The target was a cupredoxin family protein from Rhizobiaceae.

Target sequence: MLKQLWTTALALSLLSATALAHDHQHGVAPVQDEVMLGVPGDASDVSETVVISMKETPEGGMLFEPAIVSAKAGETLRLLLRNNGETDHEFILAGPEELEEHREMMKEFPDMHHEDANSIRLAPGSSGEIIWKFGQSGSIDFACLIPGHYEAGMHGRVDIGAK

Starting nanobody, numbered sequentially along the chain: QVQLQESGGGLVQAGGSLRLSCAVSGISFLPRYMYWYRQAPGKQRELVAIITSSDSTDYADSAKGRFTISRDNTKNTVYLQMDNLKPEDTAVYYCNALYRAERYWGQGTQVTVSS

A model of the two together, with the target as the first chain:
């Protein structure tokens, strides 16, 4: 008795085109519990552009200039970041829990190229922007968390006043 | 309370593939930073891959080009697709989340690659 099993392997060629069309809009939930002082802003709502320089000092320090930015509650700012230094720098705008989580991630993946609505990494001489709608009165910190940079002085804050 | 459950480990011949899964429960969303680690017998636990909430990924050198981390927010699940497996990939694989400044670990799933 011969049992013939014909396995026709239908080669399912590709879904490779569908794999290239990833859509993060469906899968990304806002982290609202950790960013109560604001949300990503809409470019059409920007009321002011604030330029922030990133640089090193001759003494070996690192800084944002200005290190303190003012905003009003509910205001949308364009934060225009310029890396005027000679090394990579990062700008991340977040609450304390997110900053600590990011710091831990950067210990393990210090060269990770990461871009999000609240963060950007810039090579020397490059520029980028963060558009942010600030929430209630208070402050929200920003930092460079490339290992060593925060400790060299690279941090600041946005002070959020009344409307 | 946040809990992580790995699955999909097993025995596979060298050159084969496995897909690991990490289901997250206790919260209704995936944490911002999700990781895979592994620990081979007699070695320290080592980082394998990270995925962020924006789907940015990075890999240890030993995994680059062979492993792919991904996430499905509708299933609250993170995956590690492991291709072209080698005996050196034999380890217990752990899922890890960094959430509210604490690390959460799964129990691990054994991957064994025979020559």
């Amino acid at each position: 008795m011969l049992k013939q099993l014909w396995t026709t392997a239908l080669a399912l060629s590709l879904l490779s085109a569908t794999a290239l069309a990833h859509d993060h809009q469906h899968g990304v939930a806002p982290v609202q519990d950790e960013v109560m002082l604001g949300v990503p802003g809409d470019a059409s709502d920007v009321s002011e552009t604030v330029v922030i320089s990133m640089k090193e000092t001759p003494e070996g320090g690192m800084l944002f200039e200005p290190a303190i930015v003012s905003a009003k509650a509910g205001e949308t700012l364009r934060l225009l970041l310029r890396n005027n230094g000679e090394t990579d720098h990062e700008f991340i705008l977040a609450g304390p829990e997110e900053l600590e989580e990011h710091r831990e991630m950067m210990k393990e993946f210090p060269d990770m190229h990461h871009e999000d609505a609240n963060s950007i990494r810039l090579a020397p001489g490059s520029s980028g922007e963060i558009i942010w709608k600030f929430g209630q009165s208070g402050s929200i910190d920003f930092a460079c968390l490339i290992p060593g940079h925060y400790e060299a002085g690279m941090h600041g804050r946005v002070d959020i006043g009344a409307k | 309370q946040v809990q992580l459950q790995e699955s999909g480990g097993g025995l596979v011949q060298a050159g084969g593939s496995l897909r690991l899964s990490c289901a997250v429960s206790g919260i209704s969303f995936l944490p911002r930073y999700m990781y895979w680690y592994r620990q081979a017998p007699g070695k320290q636990r080592e980082l394998v891959a990270i995925i962020t909430s924006s789907d940015s990924t990075d890999y240890a050198d030993s995994a680059k080009g062979r492993f792919t981390i991904s996430r499905d927010n509708t299933k609250n699940t993170v995956y590690l697709q492991m291709d072209n497996l080698k005996p050196e990939d034999t380890a217990v694989y752990y899922c890890n989340a960094l959430y509210r400044a604490e690390r959460y670990w799964g129990q691990g799933t054994q991957v064994t690659v025979s020559s």

All structures and binding changes here were computed, and none was checked by measurement.

## Mutant 1

We began with Y33→N in CDR1, plus T52→S and D55→F in CDR2. Y33 had rested against E101, H102 and M105 on a target helix, hydrogen bonding to H102. T52 had touched the target's H114, while D55 had no steady partner.

The mutant came out far behind in the prediction, so we kept the starting sequence as parent. No reliable pose emerged. Losing the tyrosine ring plausibly hurt, though the three substitutions could not be separated.

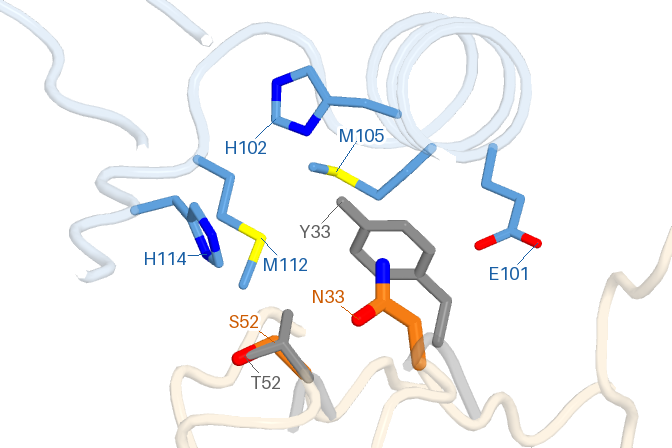
Y33→N and T52→S near target E101, H102, M105 and H114, with old side chains gray, new ones orange and target residues blue. In every panel, a dashed line is a polar contact in that particular model; the discussion ignores those that don't recur across predictions.

## Mutant 2

Next came Y59→H in CDR2, where the tyrosine had only grazed the target's F109.

The prediction put it level with the parent sequence, which stayed. The pose shifted, but histidine also just grazed F109, suggesting that this position contributed little.

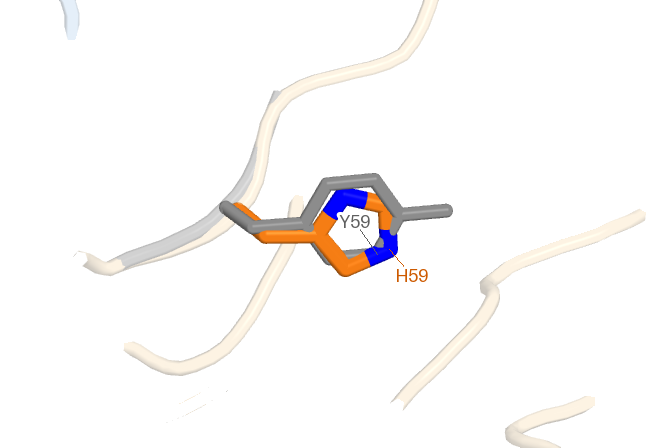
Y59→H, with no target residue near enough to be drawn.

## Mutant 3

This mutant combined T52→D, D55→R and D58→N in CDR2. T52 had lain against the target's H114 and D58 against its F109 and M112; D55 had made no lasting contact.

It came out behind in the prediction and was dropped. Its placement was uncertain, so I can only suggest that aspartate at 52 sat badly near the target's acidic E115 and D116.

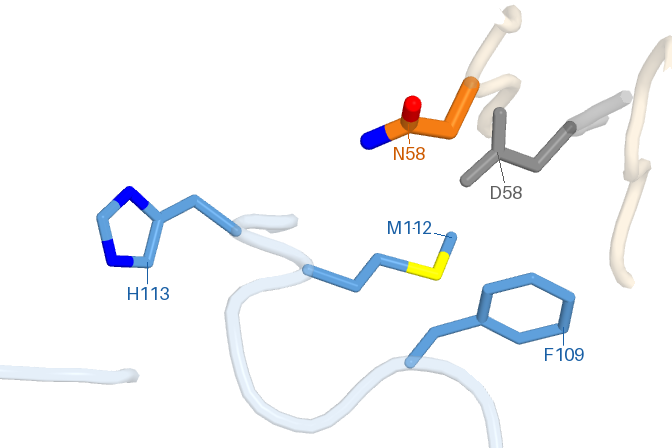
D58→N beside target F109, M112 and H113.

## Mutant 4

Here we had I50→Y alone. This CDR2 isoleucine had nestled among the target's M105, F109 and M112.

In the prediction, tyrosine came out behind, and we kept isoleucine. The model found no convincing pose. A larger, rigid ring with a hydroxyl probably fitted that hydrophobic patch poorly.

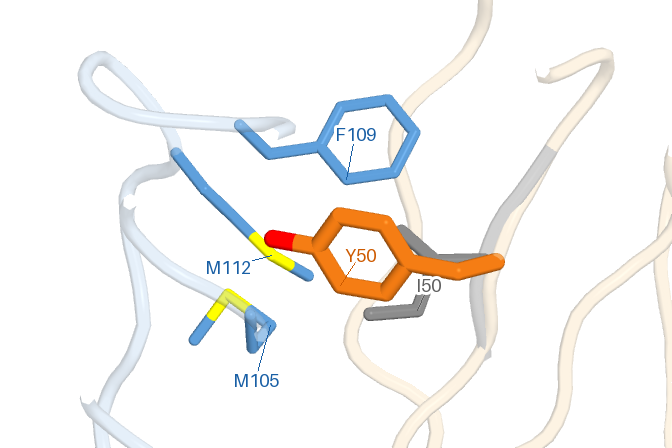
I50→Y beside target M105, F109 and M112.

## Mutant 5

D58→R in CDR2 came with Y99→R and R103→S in CDR3. D58 had touched the target's F109 and M112, while Y99 had brushed its E101, and R103 its E104 and E108.

The trio came out behind the parent sequence in the prediction and was discarded. Without a dependable pose, the cause stayed unclear, but adding arginines evidently did not guarantee a predicted gain on this acidic target.

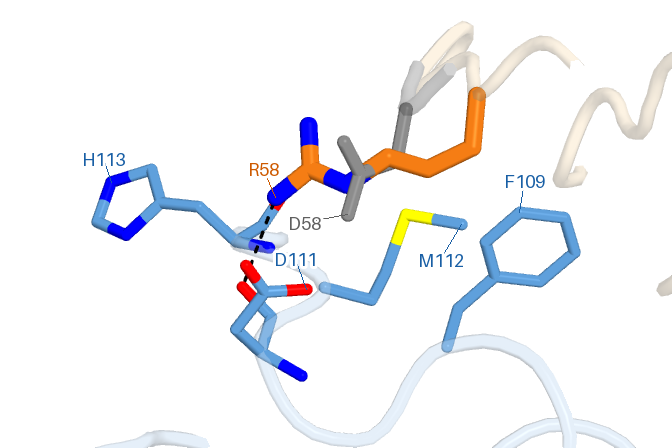
D58→R near target F109, D111, M112 and H113.

## Mutant 6

We then paired Y35→F in CDR1 with D58→Y. Both original residues had leaned on the target's F109, and D58 also on M112.

Predicted binding was about even, so the parent sequence remained. In a shifted pose, F35 still met the target's F109, while Y58 kept only M112. Both substitutions might have been neutral, or their effects might have cancelled.

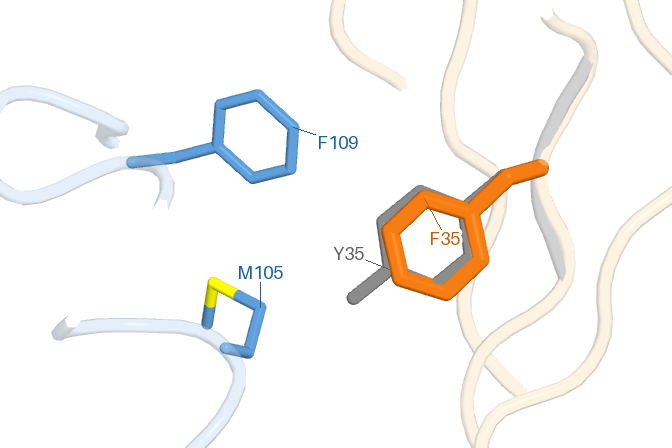
Y35→F beside target M105 and F109.

## Mutant 7

Y99→I replaced a CDR3 tyrosine that had only skimmed the target's E101.

The two came out level in the prediction, and tyrosine stayed. Although the pose moved, isoleucine skimmed the same glutamate, so the ring seemed dispensable.

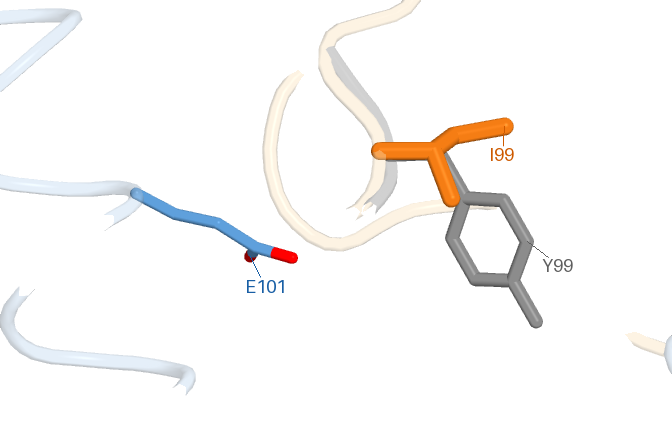
Y99→I near target E101.

## Mutant 8

This mutant carried S28→E and R32→W in CDR1, and S54→Y in CDR2. S28 had no regular partner, R32 had formed salt bridges with the target's E98 and E101, and S54 had brushed its E115 and D116.

It came out far ahead in the prediction and became the parent sequence. W32 lay against the target's A29, P30, E98 and E101, with a backbone hydrogen bond to E101. Y54 reached the target's P40, D116, A117, N118 and W132, its backbone bonding to D116. As the pose shifted, the binder's S53 gained a hydrogen bond to target E98, and its R100 lost contacts.

Since E28 still had no partner, I would infer that the two rings buried enough surface to outweigh the lost salt bridges, though neither was tested alone.

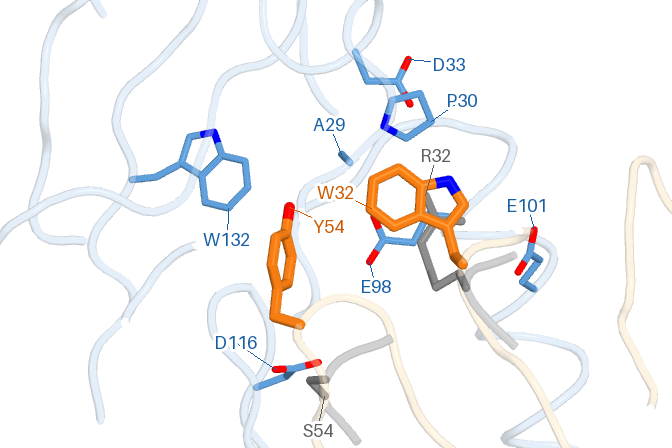
R32→W and S54→Y among target A29, P30, E98, E101, D116 and W132.

## Mutant 9

Next were Y35→I, I50→V and D55→Q. In the parent sequence, Y35 had lightly touched the target's M105 and F109, I50 had pressed on M105 and M112, and D55 had met H26.

The prediction placed this mutant far behind, and it was set aside. No trustworthy pose was found. Shrinking two side chains over the same hydrophobic patch may have left it poorly covered.

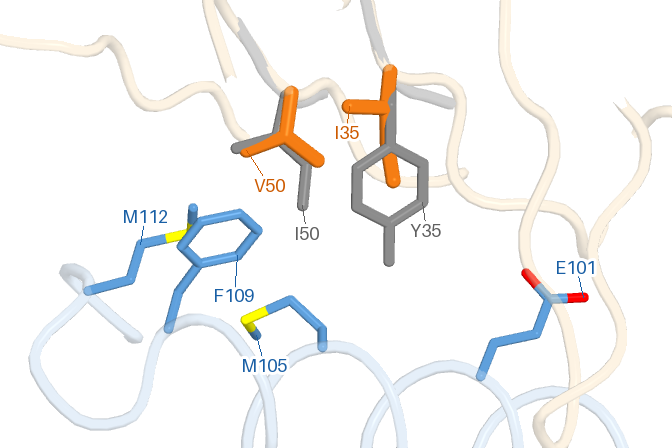
I50→V and Y35→I near target E101, M105, F109 and M112.

## Mutant 10

D58→Y returned, this time alone. The aspartate had been resting on the target's M112.

Tyrosine came out ahead in the prediction and was carried forward. It touched the same methionine, whose nonpolar side chain probably suited a ring better than a carboxylate. The pose also shifted: the binder's I50 gained target F109, and its W32 left target A29 and P30. Mutant 6 had shown no such gain, but it had a different parent and included Y35→F.

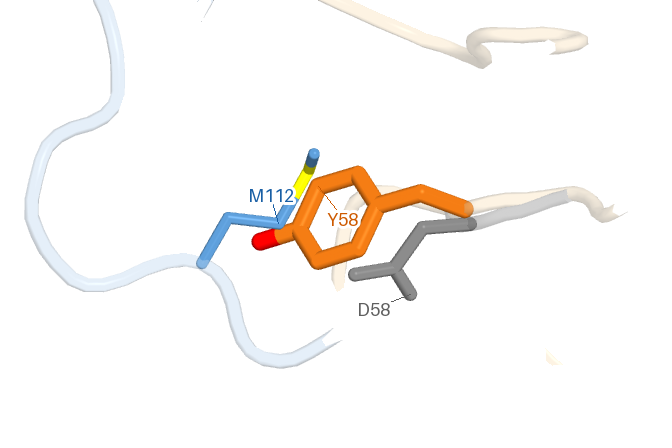
D58→Y beside target M112.

## Mutant 11

W32→R was paired with E102→Q in CDR3. W32 had contacted the target's E98 and E101 and, in this model, L12, S13 and L14. The binder's E102 had no steady contact.

This pair came out far behind in the prediction, leaving the parent sequence in place. R32 made salt bridges with the target's E97, E98 and E101, but the binder's Y33 lost target M105 as the pose moved. Because Q102 also had no partner, the likelier cause was losing tryptophan's broad surface, which charge pairing apparently could not replace.

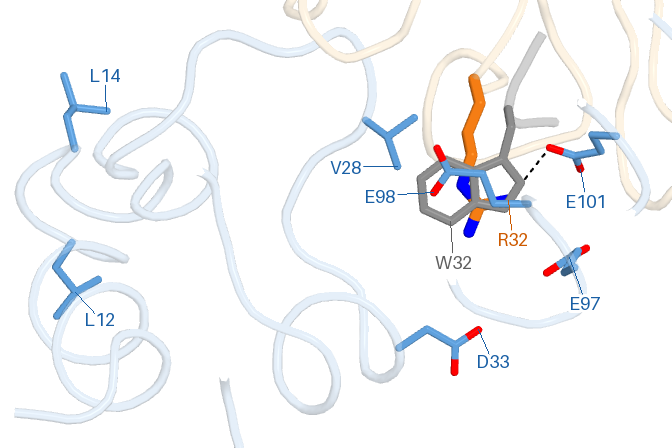
W32→R near target L12, L14, E97, E98 and E101.

## Mutant 12

T52→F came with L98→R in CDR3. T52 had hydrogen bonded to the target's D116, and L98 had lain against its E101 and E104.

The prediction had this mutant ahead, making it the new parent sequence. F52 settled against the target's M105 and H114. R98 kept leucine's contacts and added salt bridges to target E101 and E108. In the shifted pose, the binder's Y35 gained a hydrogen bond to E101, while W32 lost touch with that residue. Both the ring's packing and the complementary charge could have helped; their shares were unknown.

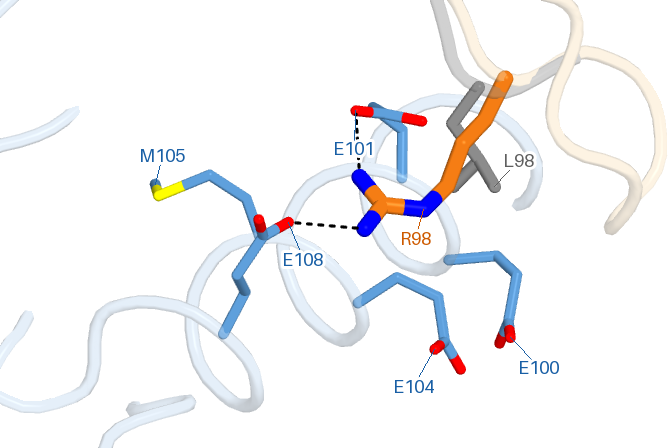
L98→R facing target E101, E104, M105 and E108.

## Mutant 13

W32→R and F52→T restored two starting residues. W32 had covered the target's A29, P30, E97 and E98, and F52 its M105 and H114.

Together they came out far behind in the prediction, and both rings were retained. R32 formed salt bridges with target E98 and E101, T52 bonded to target D116, and the binder's Y33 again lost M105. As in mutant 11, polar contacts seemed a poor exchange for aromatic packing.

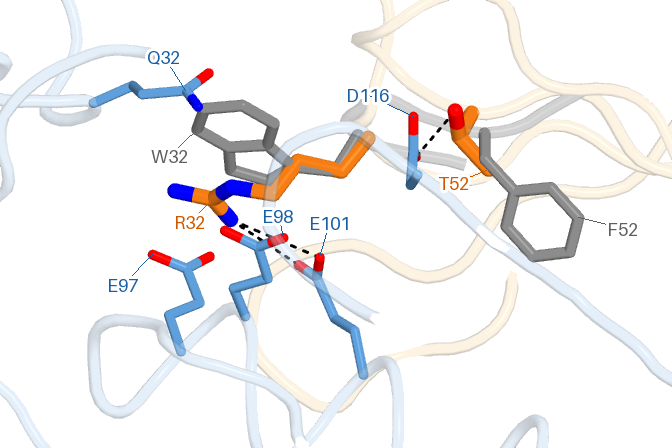
W32→R and F52→T near target E97, E98, E101 and D116.

## Mutant 14

Y54→L and S56→D both lay in CDR2. Y54 had spanned the target's P40, D116, A117, N118 and W132. S56 had hydrogen bonded to the target's D116 and the backbone of E115.

Against the parent sequence, this mutant came out far behind in the prediction and was not kept. L54 reached the same residues, so the contacts alone did not explain much. D56 lost the side-chain bond to D116, and the binder's S53 lost its backbone bond there. Repulsion between D56 and the acidic loop was a plausible cause, as was leucine's smaller surface.

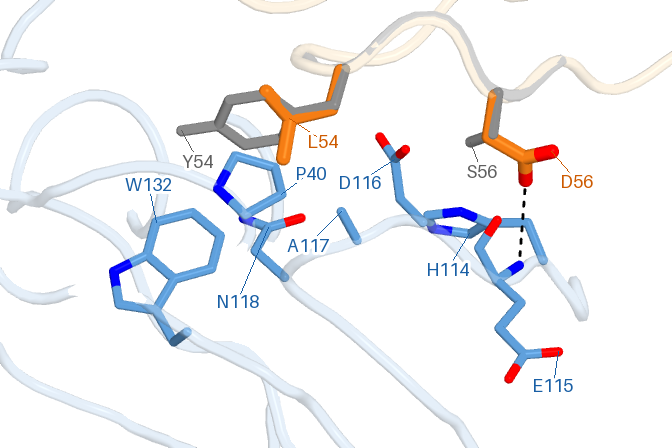
Y54→L and S56→D near target P40, E115, D116, N118 and W132.

## Mutant 15

This mutant combined F29→G in CDR1 with S53→R and S56→N. F29 had no steady partner, S53 had hydrogen bonded to the target's E98 and D116, and S56 to its E115 and D116.

It came out about even in the prediction, so the parent sequence stood. G29 grazed target V28, and R53 formed salt bridges with target E34 and E98, but the binder's Y35 and R98 lost their bonds to E101. N56 stayed against the target loop with only its backbone bond to D116. Gains and losses may have balanced.

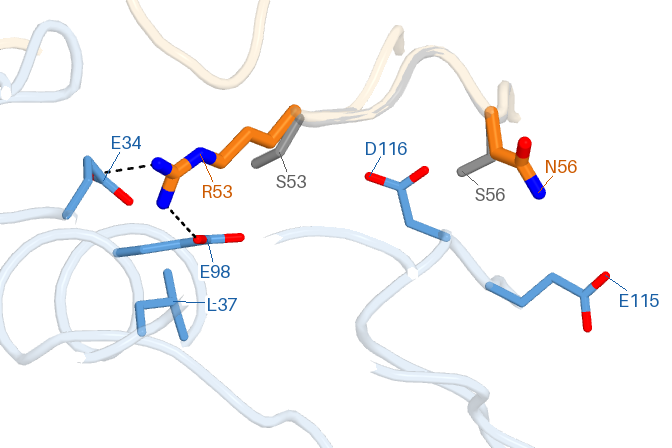
S53→R and S56→N near target E34, E98, E115 and D116.

## What the predictions favored

The best design was mutant 12, carrying S28→E, R32→W, T52→F, S54→Y, D58→Y and L98→R. It came out far ahead of the start in the prediction, with a confidently modelled interface.

Its sequence was: QVQLQESGGGLVQAGGSLRLSCAVSGIEFLPWYMYWYRQAPGKQRELVAIIFSYDSTYYADSAKGRFTISRDNTKNTVYLQMDNLKPEDTAVYYCNARYRAERYWGQGTQVTVSS

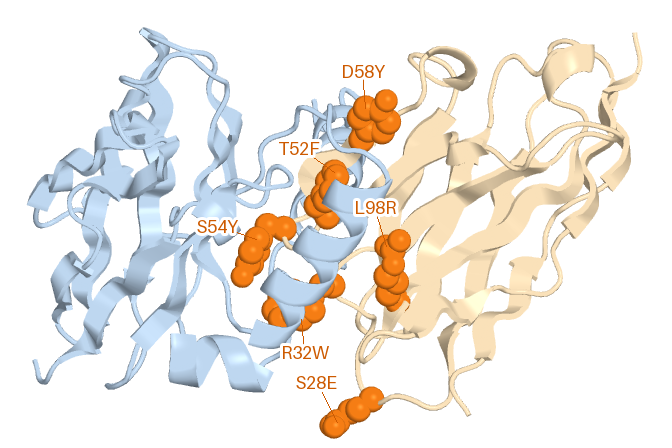
The final complex, with the target pale blue, the binder pale orange and side chains that differ from the start as orange spheres.

Although this target surface was acidic, the predictions largely favored aromatic packing. They preferred the binder's W32 to arginine beside target E98, kept Y33 against target H102 and M105, and placed Y54 between the target's D116 loop and W132. Over the target's M105, M112 and H114, they favored isoleucine at binder position 50 with rings at 52 and 58. Of the gains, only Y58 was shown by a single substitution.

Polar side chains suited particular spots: the binder's R98 between target E101 and E108, Y35 bonding to E101, and neutral S56 against E115 and D116. Binder positions 59 and 99 seemed tolerant.

The predictions argued against tyrosine at binder position 50 and against trading W32 for salt bridges. Less certainly, since these came in combinations, they discouraged small replacements at 33, 35 or 50, and acidic side chains at 52 or 56, next to the target's own acidic loop.